# Questions and Answers on a Two-Helix Binder for an RHS Repeat Protein

The target is an RHS repeat protein from Brevibacillus, and the sequence shown may be one domain of it. The binder is a 71-residue minibinder. Structures and outcomes alike are computed, not measured: models generate the interfaces, and binding effects are predicted by scoring them.

Target sequence: MDKPFLSNNKAWTEQNQYNGFGNLVETTVNQSASTFGYDKLDRIRKETTPTREQTYTYDERGNRQSILTAKSPTIADSSYTYDALNRLKTYAKNGKESIYTYYSGELRASKEIDGKTTHYVYLNGNVIEELDDENNLQARNIWGNELLYRDDVKGEKQGYYYTNAHGDIVEIKDKAGQTLNKYEYDLWGNVESKQETMSNPSCMRVRCMMKNRA

Starting design: SLEEIHQLLSKAIVALGKAENKVLDIIEKNGDDVDPEDVKELEKIFKAMHEGLQKFHQKVVQKEFKEIMNQ

Computed backbone of the complex, before any changes:
Amino acid sequence: MDKPFLSNNKAWTEQNQYNGFGNLVETTVNQSASTFGYDKLDRIRKETTPTREQTYTYDERGNRQSILTAKSPTIADSSYTYDALNRLKTYAKNGKESIYTYYSGELRASKEIDGKTTHYVYLNGNVIEELDDENNLQARNIWGNELLYRDDVKGEKQGYYYTNAHGDIVEIKDKAGQTLNKYEYDLWGNVESKQETMSNPSCMRVRCMMKNRA
Amino acid sequence: SLEEIHQLLSKAIVALGKAENKVLDIIEKNGDDVDPEDVKELEKIFKAMHEGLQKFHQKVVQKEFKEIMNQ
Repeated sequence: MDKPFLSNNKAWTEQNQYNGFGNLVETTVNQSASTFGYDKLDRIRKETTPTREQTYTYDERGNRQSILTAKSPTIADSSYTYDALNRLKTYAKNGKESIYTYYSGELRASKEIDGKTTHYVYLNGNVIEELDDENNLQARNIWGNELLYRDDVKGEKQGYYYTNAHGDIVEIKDKAGQTLNKYEYDLWGNVESKQETMSNPSCMRVRCMMKNRA
Repeated sequence: SLEEIHQLLSKAIVALGKAENKVLDIIEKNGDDVDPEDVKELEKIFKAMHEGLQKFHQKVVQKEFKEIMNQ
């Protein structure tokens, strides 16, 4: 029940339609429609928007196996495999494959990309060391409530971390106080700009290293 | 030295992760022949070993950090 006849043409509309099981099958926002298809187990199988079509597949244990994208020139297909304990083992997208292993439980033990493996050592759920497959130290981190210092041994740089009130990293400086990295964020917390001289991996906390995160 | 003990502990933790991954690989290759209760027991053993090494590593890292801060 919508009437887009308003004289100023600034009306906003949203309409939703559901199937007999209560699953959303169509949403229309300002005449831009998206549709959703489901399998026999009420899991999303297909999503269609004006700009793309995505098909989802699942393995026998219910894990997402692939996302296949059509009608978009920029979104590549992705695929996933899982180990015997149902934890993400491989992730492939854009011709790149990541391979993950875990310590007992759900914490990531290693990540391999392009034949190079990083092994993680934790203290209180935070990554404090990174070693290669030959047990050479690649990096060491020192934490307080937030990351304070990183020795990137492989990159031969040492950085001191500065955060804003939200805990976002805004700058990394060397021992002499010179800027190595600088980050600016929009109002929603997305990186708006960055300058990087030192390698700064994304989130090194347990929530980022959990079993089903790519 | 303290640094040497720290490095050995880090290597031991990584080796434990590699051993666990190898055990899981063997389990995957032997599928239906593997008793699910044996898998649970192995996971419990690996968890206990990891927790013990992590506690020891934590004590060493804390002592190493105190020595750095006193310089």

How does the starting design sit? Two binder helices lie across target strands and their neighbouring loops. On helix 1, Glu3 pairs with the target's Arg140, Lys18 with its Asp133 and Glu28 with its Lys89, all by opposite charge. Between them, Ile13 and Val14 rest on the target's Tyr103, Val121 and His119. On helix 2, His50, His57 and Gln58 cover the target's Tyr103, Val121, Ile128 and Leu123. This is the first baseline. Each trial changes the current baseline, and a change is carried forward only when the result says so.

## Helix 1 beside Thr101 and Asp133

Trial 1. Would you expect N21Y to help this binder engage the target?

Result: No, predicted engagement is about the same, and the baseline stays. Binder Asn21 rests on the target's Thr101. Tyr21 keeps that contact, adds Tyr102 and hydrogen-bonds to Asp83. Elsewhere, binder Glu28 loses its salt bridge with the target's Lys89, and Lys18 loses a hydrogen bond to the backbone of Asp133. Perhaps the gains and losses cancel.

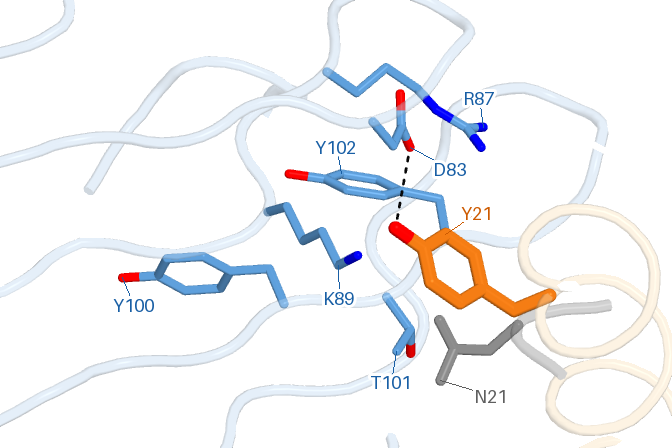
N21Y in close-up, with the old side chain gray, the new one orange and target residues, including Asp83, Thr101 and Tyr102, in blue. Throughout, dashed lines are the polar contacts of just the one model drawn; the discussion ignores those that don't recur across predictions.

Trial 2. How is the thermodynamic favourability of binding affected by K18R?

Result: It is predicted to be essentially unaffected, so the baseline stays. Binder Lys18 lies against the target's His119 and makes both a salt bridge and a backbone-directed hydrogen bond to Asp133. Arg18 repeats every one of these contacts. The likely reason is that both side chains are long and positively charged.

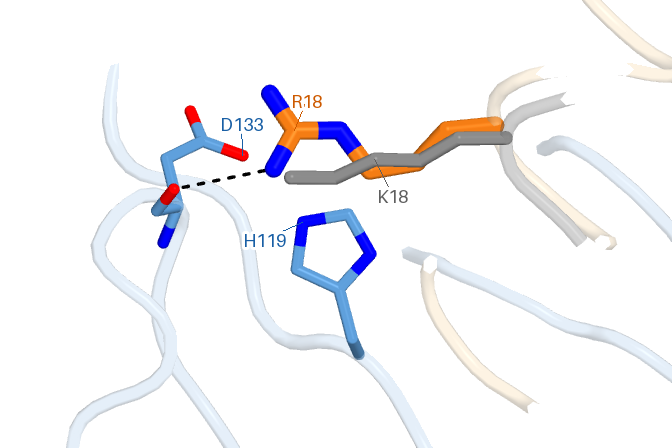
K18R in close-up, with the target's His119 and Asp133.

## Both helices over the central strands

Trial 3. Before I put Q54T and I68A on the order sheet, tell me: do they hurt binding to the target?

Result: No, the pair is predicted to help, and it becomes the new baseline. The contacts don't explain why. On helix 2, residue 54 only grazes the target's Tyr122 before and after, and residue 68 has no steady target contact either way. The model even loses the salt bridge between binder Glu64 and the target's Arg140. Nothing here separates the two changes.

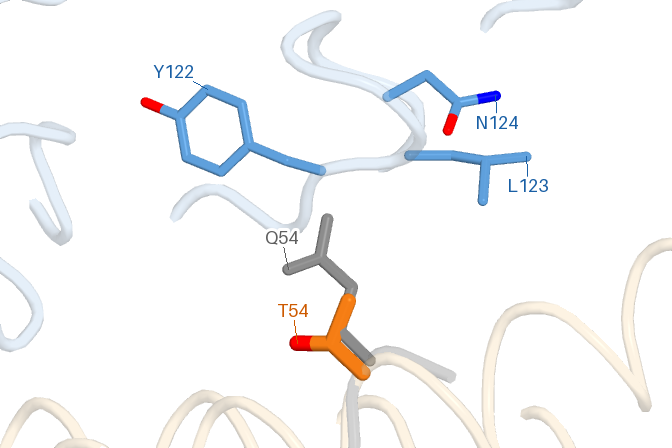
Q54T in close-up, with the target's Tyr122, Leu123 and Asn124.

Trial 4. Would you expect V14T and D25E to help this binder engage the target?

Result: No, together they are predicted to hinder engagement severely, and the baseline stays. Binder Val14 rests on the target's His119. Thr14 still does, and gains a hydrogen bond to Asn135. Residue 25, at best a light neighbour of the target's Lys89, loses even that touch. One possible reason is that Thr14 puts a polar group where a nonpolar one sat, but the two changes are not separated.

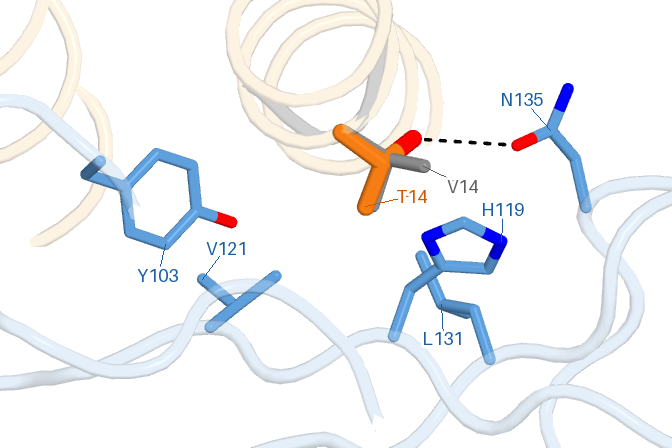
V14T in close-up, with target residues including His119, Leu131 and Asn135.

Trial 5. How is the thermodynamic favourability of binding affected by I13F and Q58I?

Result: It is predicted to go down, and the baseline stays. Binder Ile13 touches the target's Tyr103 and Val121, while Phe13 keeps only Val121. On helix 2, Ile58 stays against Leu123, just as Gln58 does. Binder Val14 and Val61 pick up new contacts with Leu131 and Leu123, yet these don't rescue the prediction. The bulkier Phe13 may fit less well, though either change could be responsible.

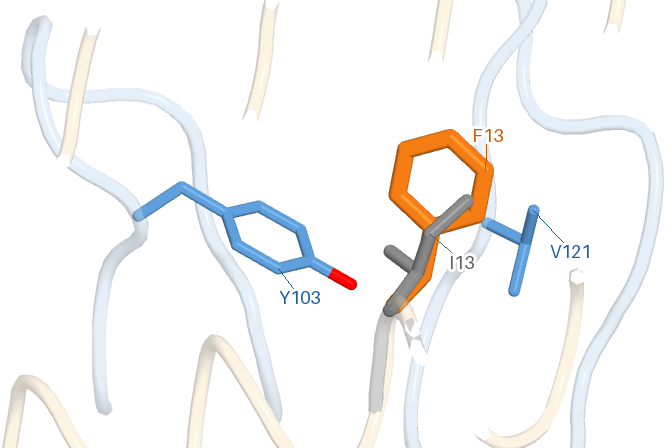
I13F in close-up, with the target's Tyr103 and Val121.

Trial 6. Before I put F46Y on the order sheet, tell me: does it hurt binding to the target?

Result: Yes, predicted binding suffers, and the baseline stays. Residue 46 is on helix 2, at the edge of the interface, where both Phe46 and Tyr46 make only slight contact with the target's Ser104. The change adds a single hydroxyl group, and the listed contacts give no reason for the drop.

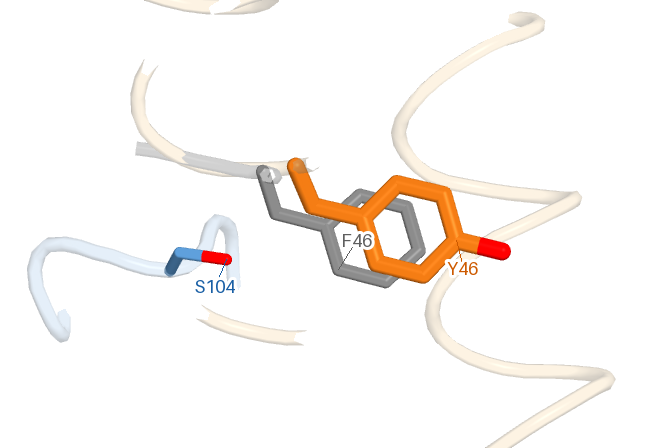
F46Y in close-up, with the target's Ser104.

## Helix 1 from Arg140 to Lys89

Trial 7. Would you expect H6Y and E28N to help this binder engage the target?

Result: No, the pair is predicted to hinder engagement severely, and the baseline stays. Binder His6 hydrogen-bonds to the target's Glu129. Tyr6 does too, and also reaches Arg140. At the other end of the helix, Asn28 still lies on Ala84 but gives up Glu28's salt bridge with Lys89 and its hydrogen bond to the Ala84 backbone. Losing that negative charge is a plausible cause, though not an isolated one.

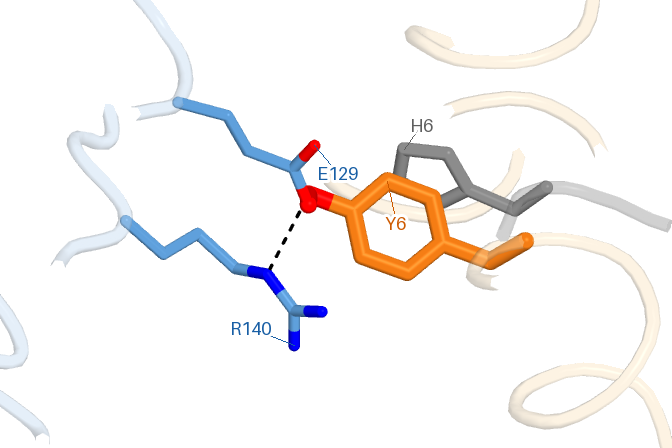
H6Y in close-up, with the target's Glu129 and Arg140.

Trial 8. How is the thermodynamic favourability of binding affected by K11R and E28R?

Result: It is predicted to go down, and the baseline stays. Binder Arg11 keeps Lys11's place against the target's Asn135 and adds a hydrogen bond to its backbone. Arg28, however, swaps a salt bridge with Lys89 for a positive charge beside another positive charge. That repulsion probably contributes, although the changes are tested together.

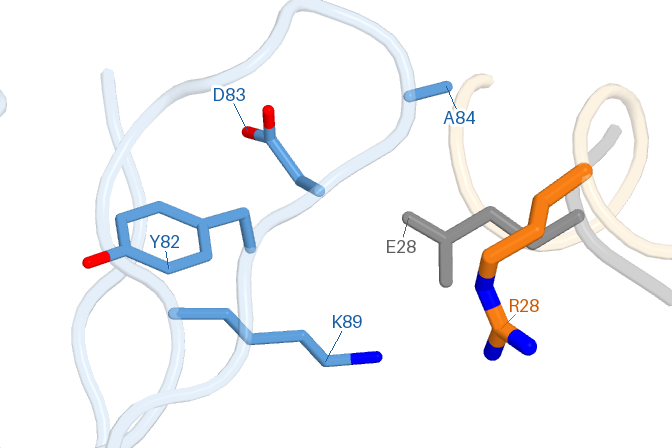
E28R in close-up, with the target's Tyr82, Asp83, Ala84 and Lys89.

Trial 9. Before I put E3Q and K18Y on the order sheet, tell me: do they hurt binding to the target?

Result: Yes, predicted binding suffers badly, and the baseline stays. Binder Glu3 has a salt bridge with the target's Arg140, and Gln3 has no steady contact. Lys18 has its salt bridge with Asp133 and its place on His119, and Tyr18 holds neither. Both new side chains are uncharged, so the loss of two charge pairs is a likely reason. The share due to each is unknown.

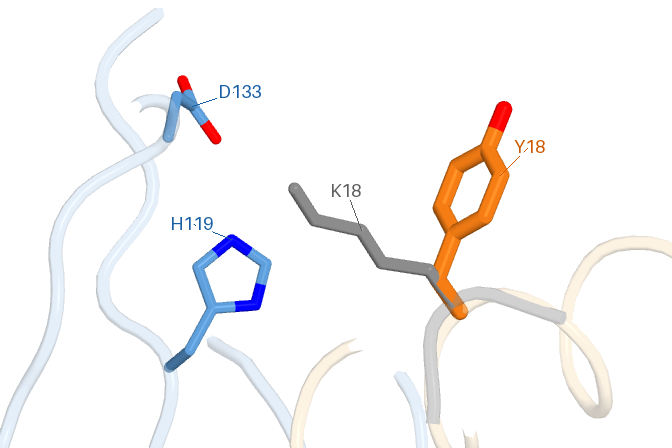
K18Y in close-up, with the target's His119 and Asp133.

Trial 10. Would you expect N21L and E28W to help this binder engage the target?

Result: No, they are predicted to hinder engagement severely, and the baseline stays. The variant has no reliable modelled placement, so its new contacts can't be read. What is known is what the baseline has there: Asn21 on the target's Thr101, and Glu28 paired with Lys89. Trp28 cannot supply that negative charge, which may matter, but Leu21 could equally be at fault.

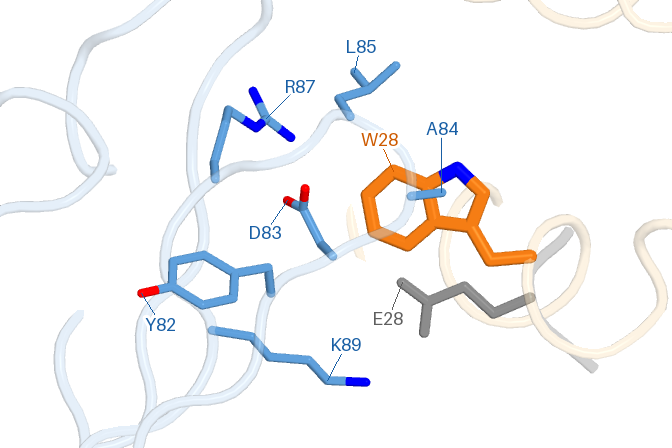
E28W in close-up, laid onto the earlier design's pose, with target residues including Ala84, Leu85 and Lys89.

Trial 11. How is the thermodynamic favourability of binding affected by N21R?

Result: It is predicted to go down sharply, and the baseline stays. Binder Arg21 remains on the target's Thr101 and gains a salt bridge with Asp83, which sounds promising. It also brings its positive charge close to the target's Lys89. That repulsion may outweigh the new pairing; this change is made alone, so the drop belongs to it.

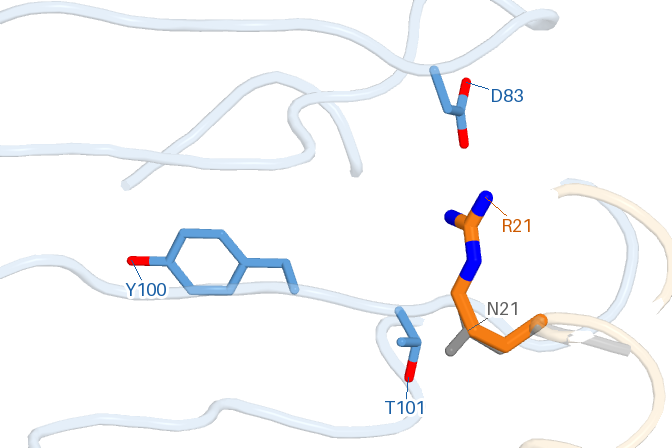
N21R in close-up, with the target's Asp83, Tyr100 and Thr101.

## The middle of both helices

Trial 12. Before I put M49I on the order sheet, tell me: does it hurt binding to the target?

Result: No, it's predicted to be essentially neutral, and the baseline stays. Residue 49 on helix 2 has no steady target contact as Met or as Ile. The one difference listed is elsewhere, where binder Val14 now also touches the target's Leu131. A swap of one nonpolar side chain for another, away from the target, may simply have little to disturb.

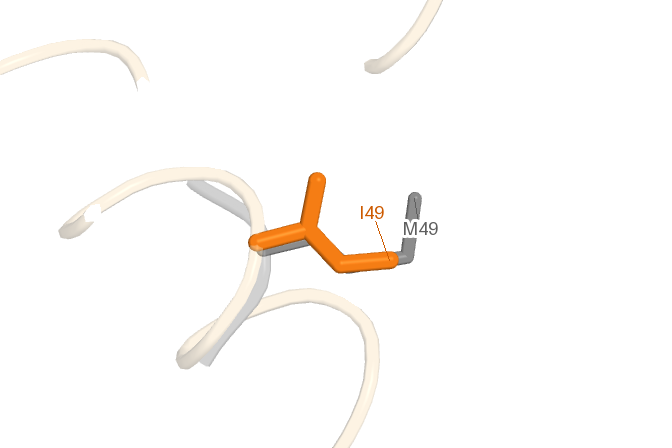
M49I in close-up, with no target residue close enough to be drawn.

Trial 13. Would you expect K18I and E20R to help this binder engage the target?

Result: No, the pair is predicted to hinder engagement severely, and the baseline stays. Binder Ile18 still rests on the target's His119 but loses both links to Asp133. Arg20 stays on Tyr103 and Ser104 and finds new hydrogen bonds, yet sits near Arg87, another positive charge. Lost attraction at 18 and new repulsion at 20 are both plausible causes, and the trial can't divide them.

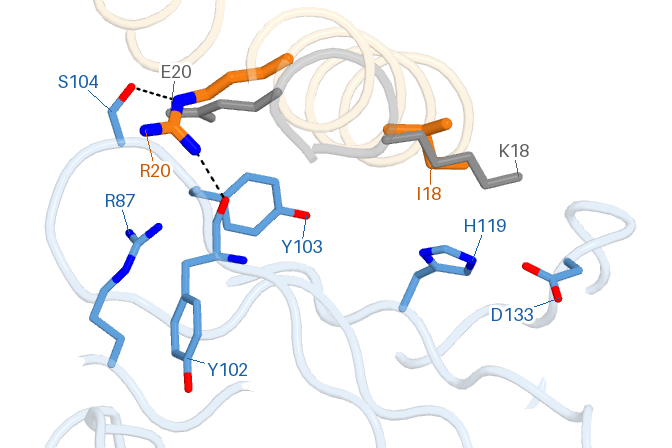
E20R and K18I in close-up, with target residues including Arg87, Ser104, His119 and Asp133.

Trial 14. How is the thermodynamic favourability of binding affected by G17Q and K18D?

Result: It is predicted to go down sharply, and the baseline stays. Again the model gives no dependable placement, so the new contacts are unknown. In the baseline, Gly17 lies lightly by the target's Tyr103, and Lys18 pairs with Asp133. Asp18 would offer that acidic residue a like charge, a probable handicap, while the larger Gln17 remains an untested suspect.

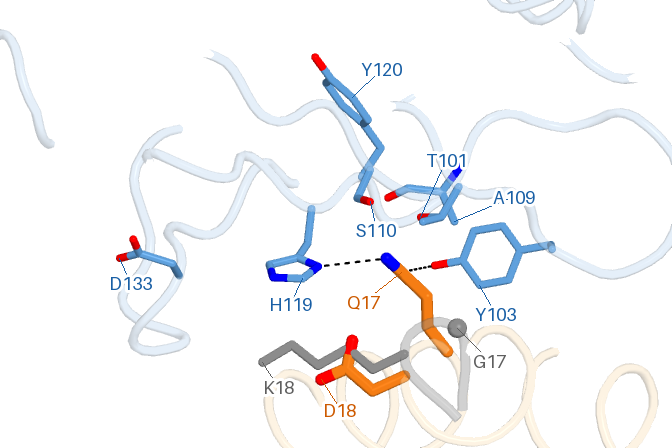
G17Q and K18D in close-up, with target residues including Tyr103, His119 and Asp133.

## Helix 2 over Leu123, Ser104 and Tyr103

Trial 15. Before I put T54V and H57I on the order sheet, tell me: do they hurt binding to the target?

Result: Yes, predicted binding suffers badly, and the baseline stays. Binder Val54 gains a contact with the target's Leu123. His57, however, covers Val121 and Ile128, and Ile57 merely brushes Ile128. Binder Lys18 also loses its hydrogen bond to the Asp133 backbone. The reduced cover at 57 may be part of the reason, but the changes arrive together.

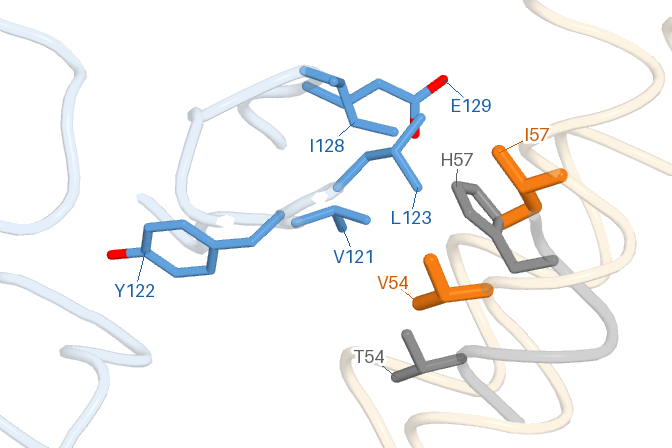
H57I and T54V in close-up, with target residues including Val121, Leu123 and Ile128.

Trial 16. Would you expect K47S to help this binder engage the target?

Result: No, predicted engagement seems about the same, and the baseline stays. In the baseline, binder Lys47 makes only light contact with the target's Ser104, and Ser47 does likewise. With so little resting on this side chain, shortening it and removing its charge probably costs little.

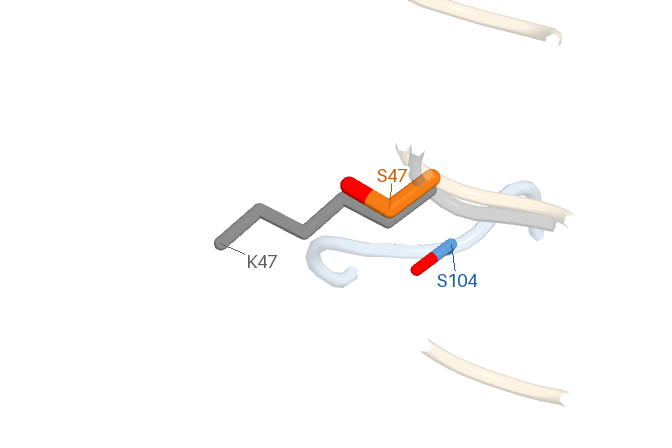
K47S in close-up, with the target's Ser104.

Trial 17. How is the thermodynamic favourability of binding affected by A15E and H50W?

Result: It is predicted to go up, and the pair becomes the new baseline. Binder Ala15 has no steady target contact, whereas Glu15 hydrogen-bonds to the target's Asn135. On helix 2, His50 lies on Tyr103, and Trp50 covers both Tyr103 and Leu107. The larger aromatic surface of Trp50 may help, as may the new hydrogen bond, but neither change is tested alone.

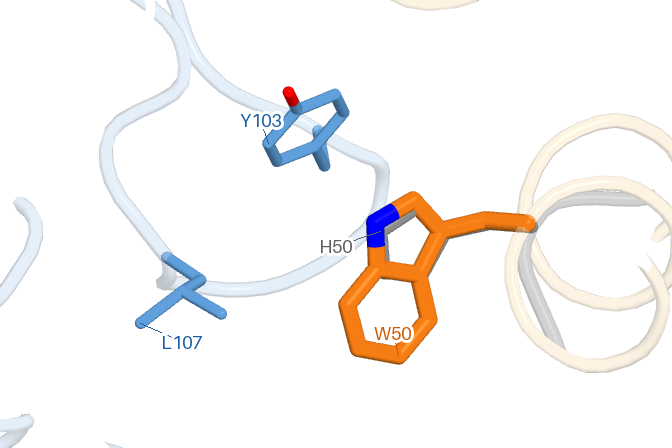
H50W in close-up, with the target's Tyr103 and Leu107.

Trial 18. Before I put H57L on the order sheet, tell me: does it hurt binding to the target?

Result: No, it's predicted to help, and it becomes the new baseline. Binder His57 touches the target's Val121 and Ile128 and hydrogen-bonds to Glu129. Leu57 leaves these for Leu123, where binder Val61 joins it, while Ile13 loses Val121. Nonpolar meeting nonpolar at Leu123 is a likely reason. The change is made alone, so the gain is its own.

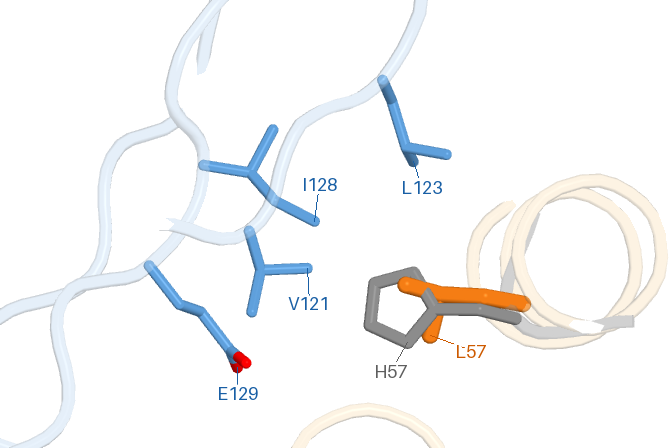
H57L in close-up, with the target's Val121, Leu123, Ile128 and Glu129.

## The finished complex

Which design is the overall best? It is the last baseline, carrying Q54T, I68A, A15E, H50W and H57L, and it is predicted to bind far better than the starting design. Whether it really binds is unknown.

Final design: SLEEIHQLLSKAIVELGKAENKVLDIIEKNGDDVDPEDVKELEKIFKAMWEGLTKFLQKVVQKEFKEAMNQ

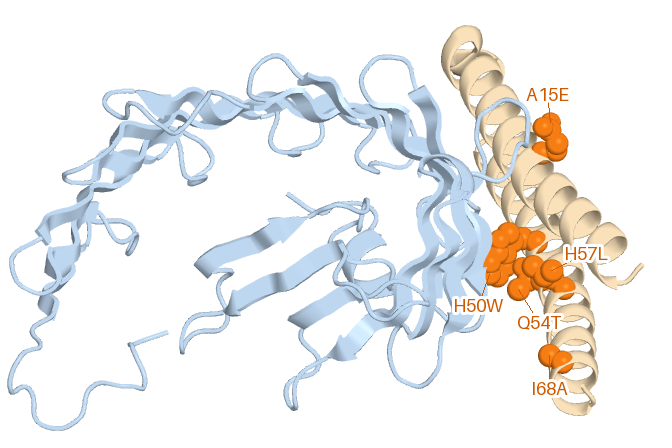
The whole final complex, with the target pale blue, the binder pale orange and the side chains that differ from the start shown as orange spheres.

## What this target wants from a binder

Which positions carry the interface? The predictions favor matched charges along helix 1. Position 18 wants a long, positive side chain facing the target's Asp133: Lys and Arg score alike, while Tyr, Ile and Asp all appear in sharply worse pairs. Glu3 faces Arg140, and its one replacement, Gln, falls in such a pair too. An acidic residue at 28 looks worth keeping near Lys89, since Asn, Arg and Trp all come with losses, though always with a partner change and though the final model lists no steady contact there.

Where does nonpolar surface pay? On helix 2, Leu57 suits the target's Leu123, and Trp50 is a promising cover for Tyr103 and Leu107. On helix 1, the predictions favor keeping Ile13 and Val14, with the doubt that their replacements were tested in pairs.

What should be avoided? Extra positive charge near Lys89 and Arg87 is the clearest warning: Arg21 fails alone, and Arg28 and Arg20 fail in pairs. New contacts are no guarantee either, as Arg21 shows. Phe46 is best left alone, for reasons the contacts don't reveal, while positions 47 and 49 tolerate the changes tried.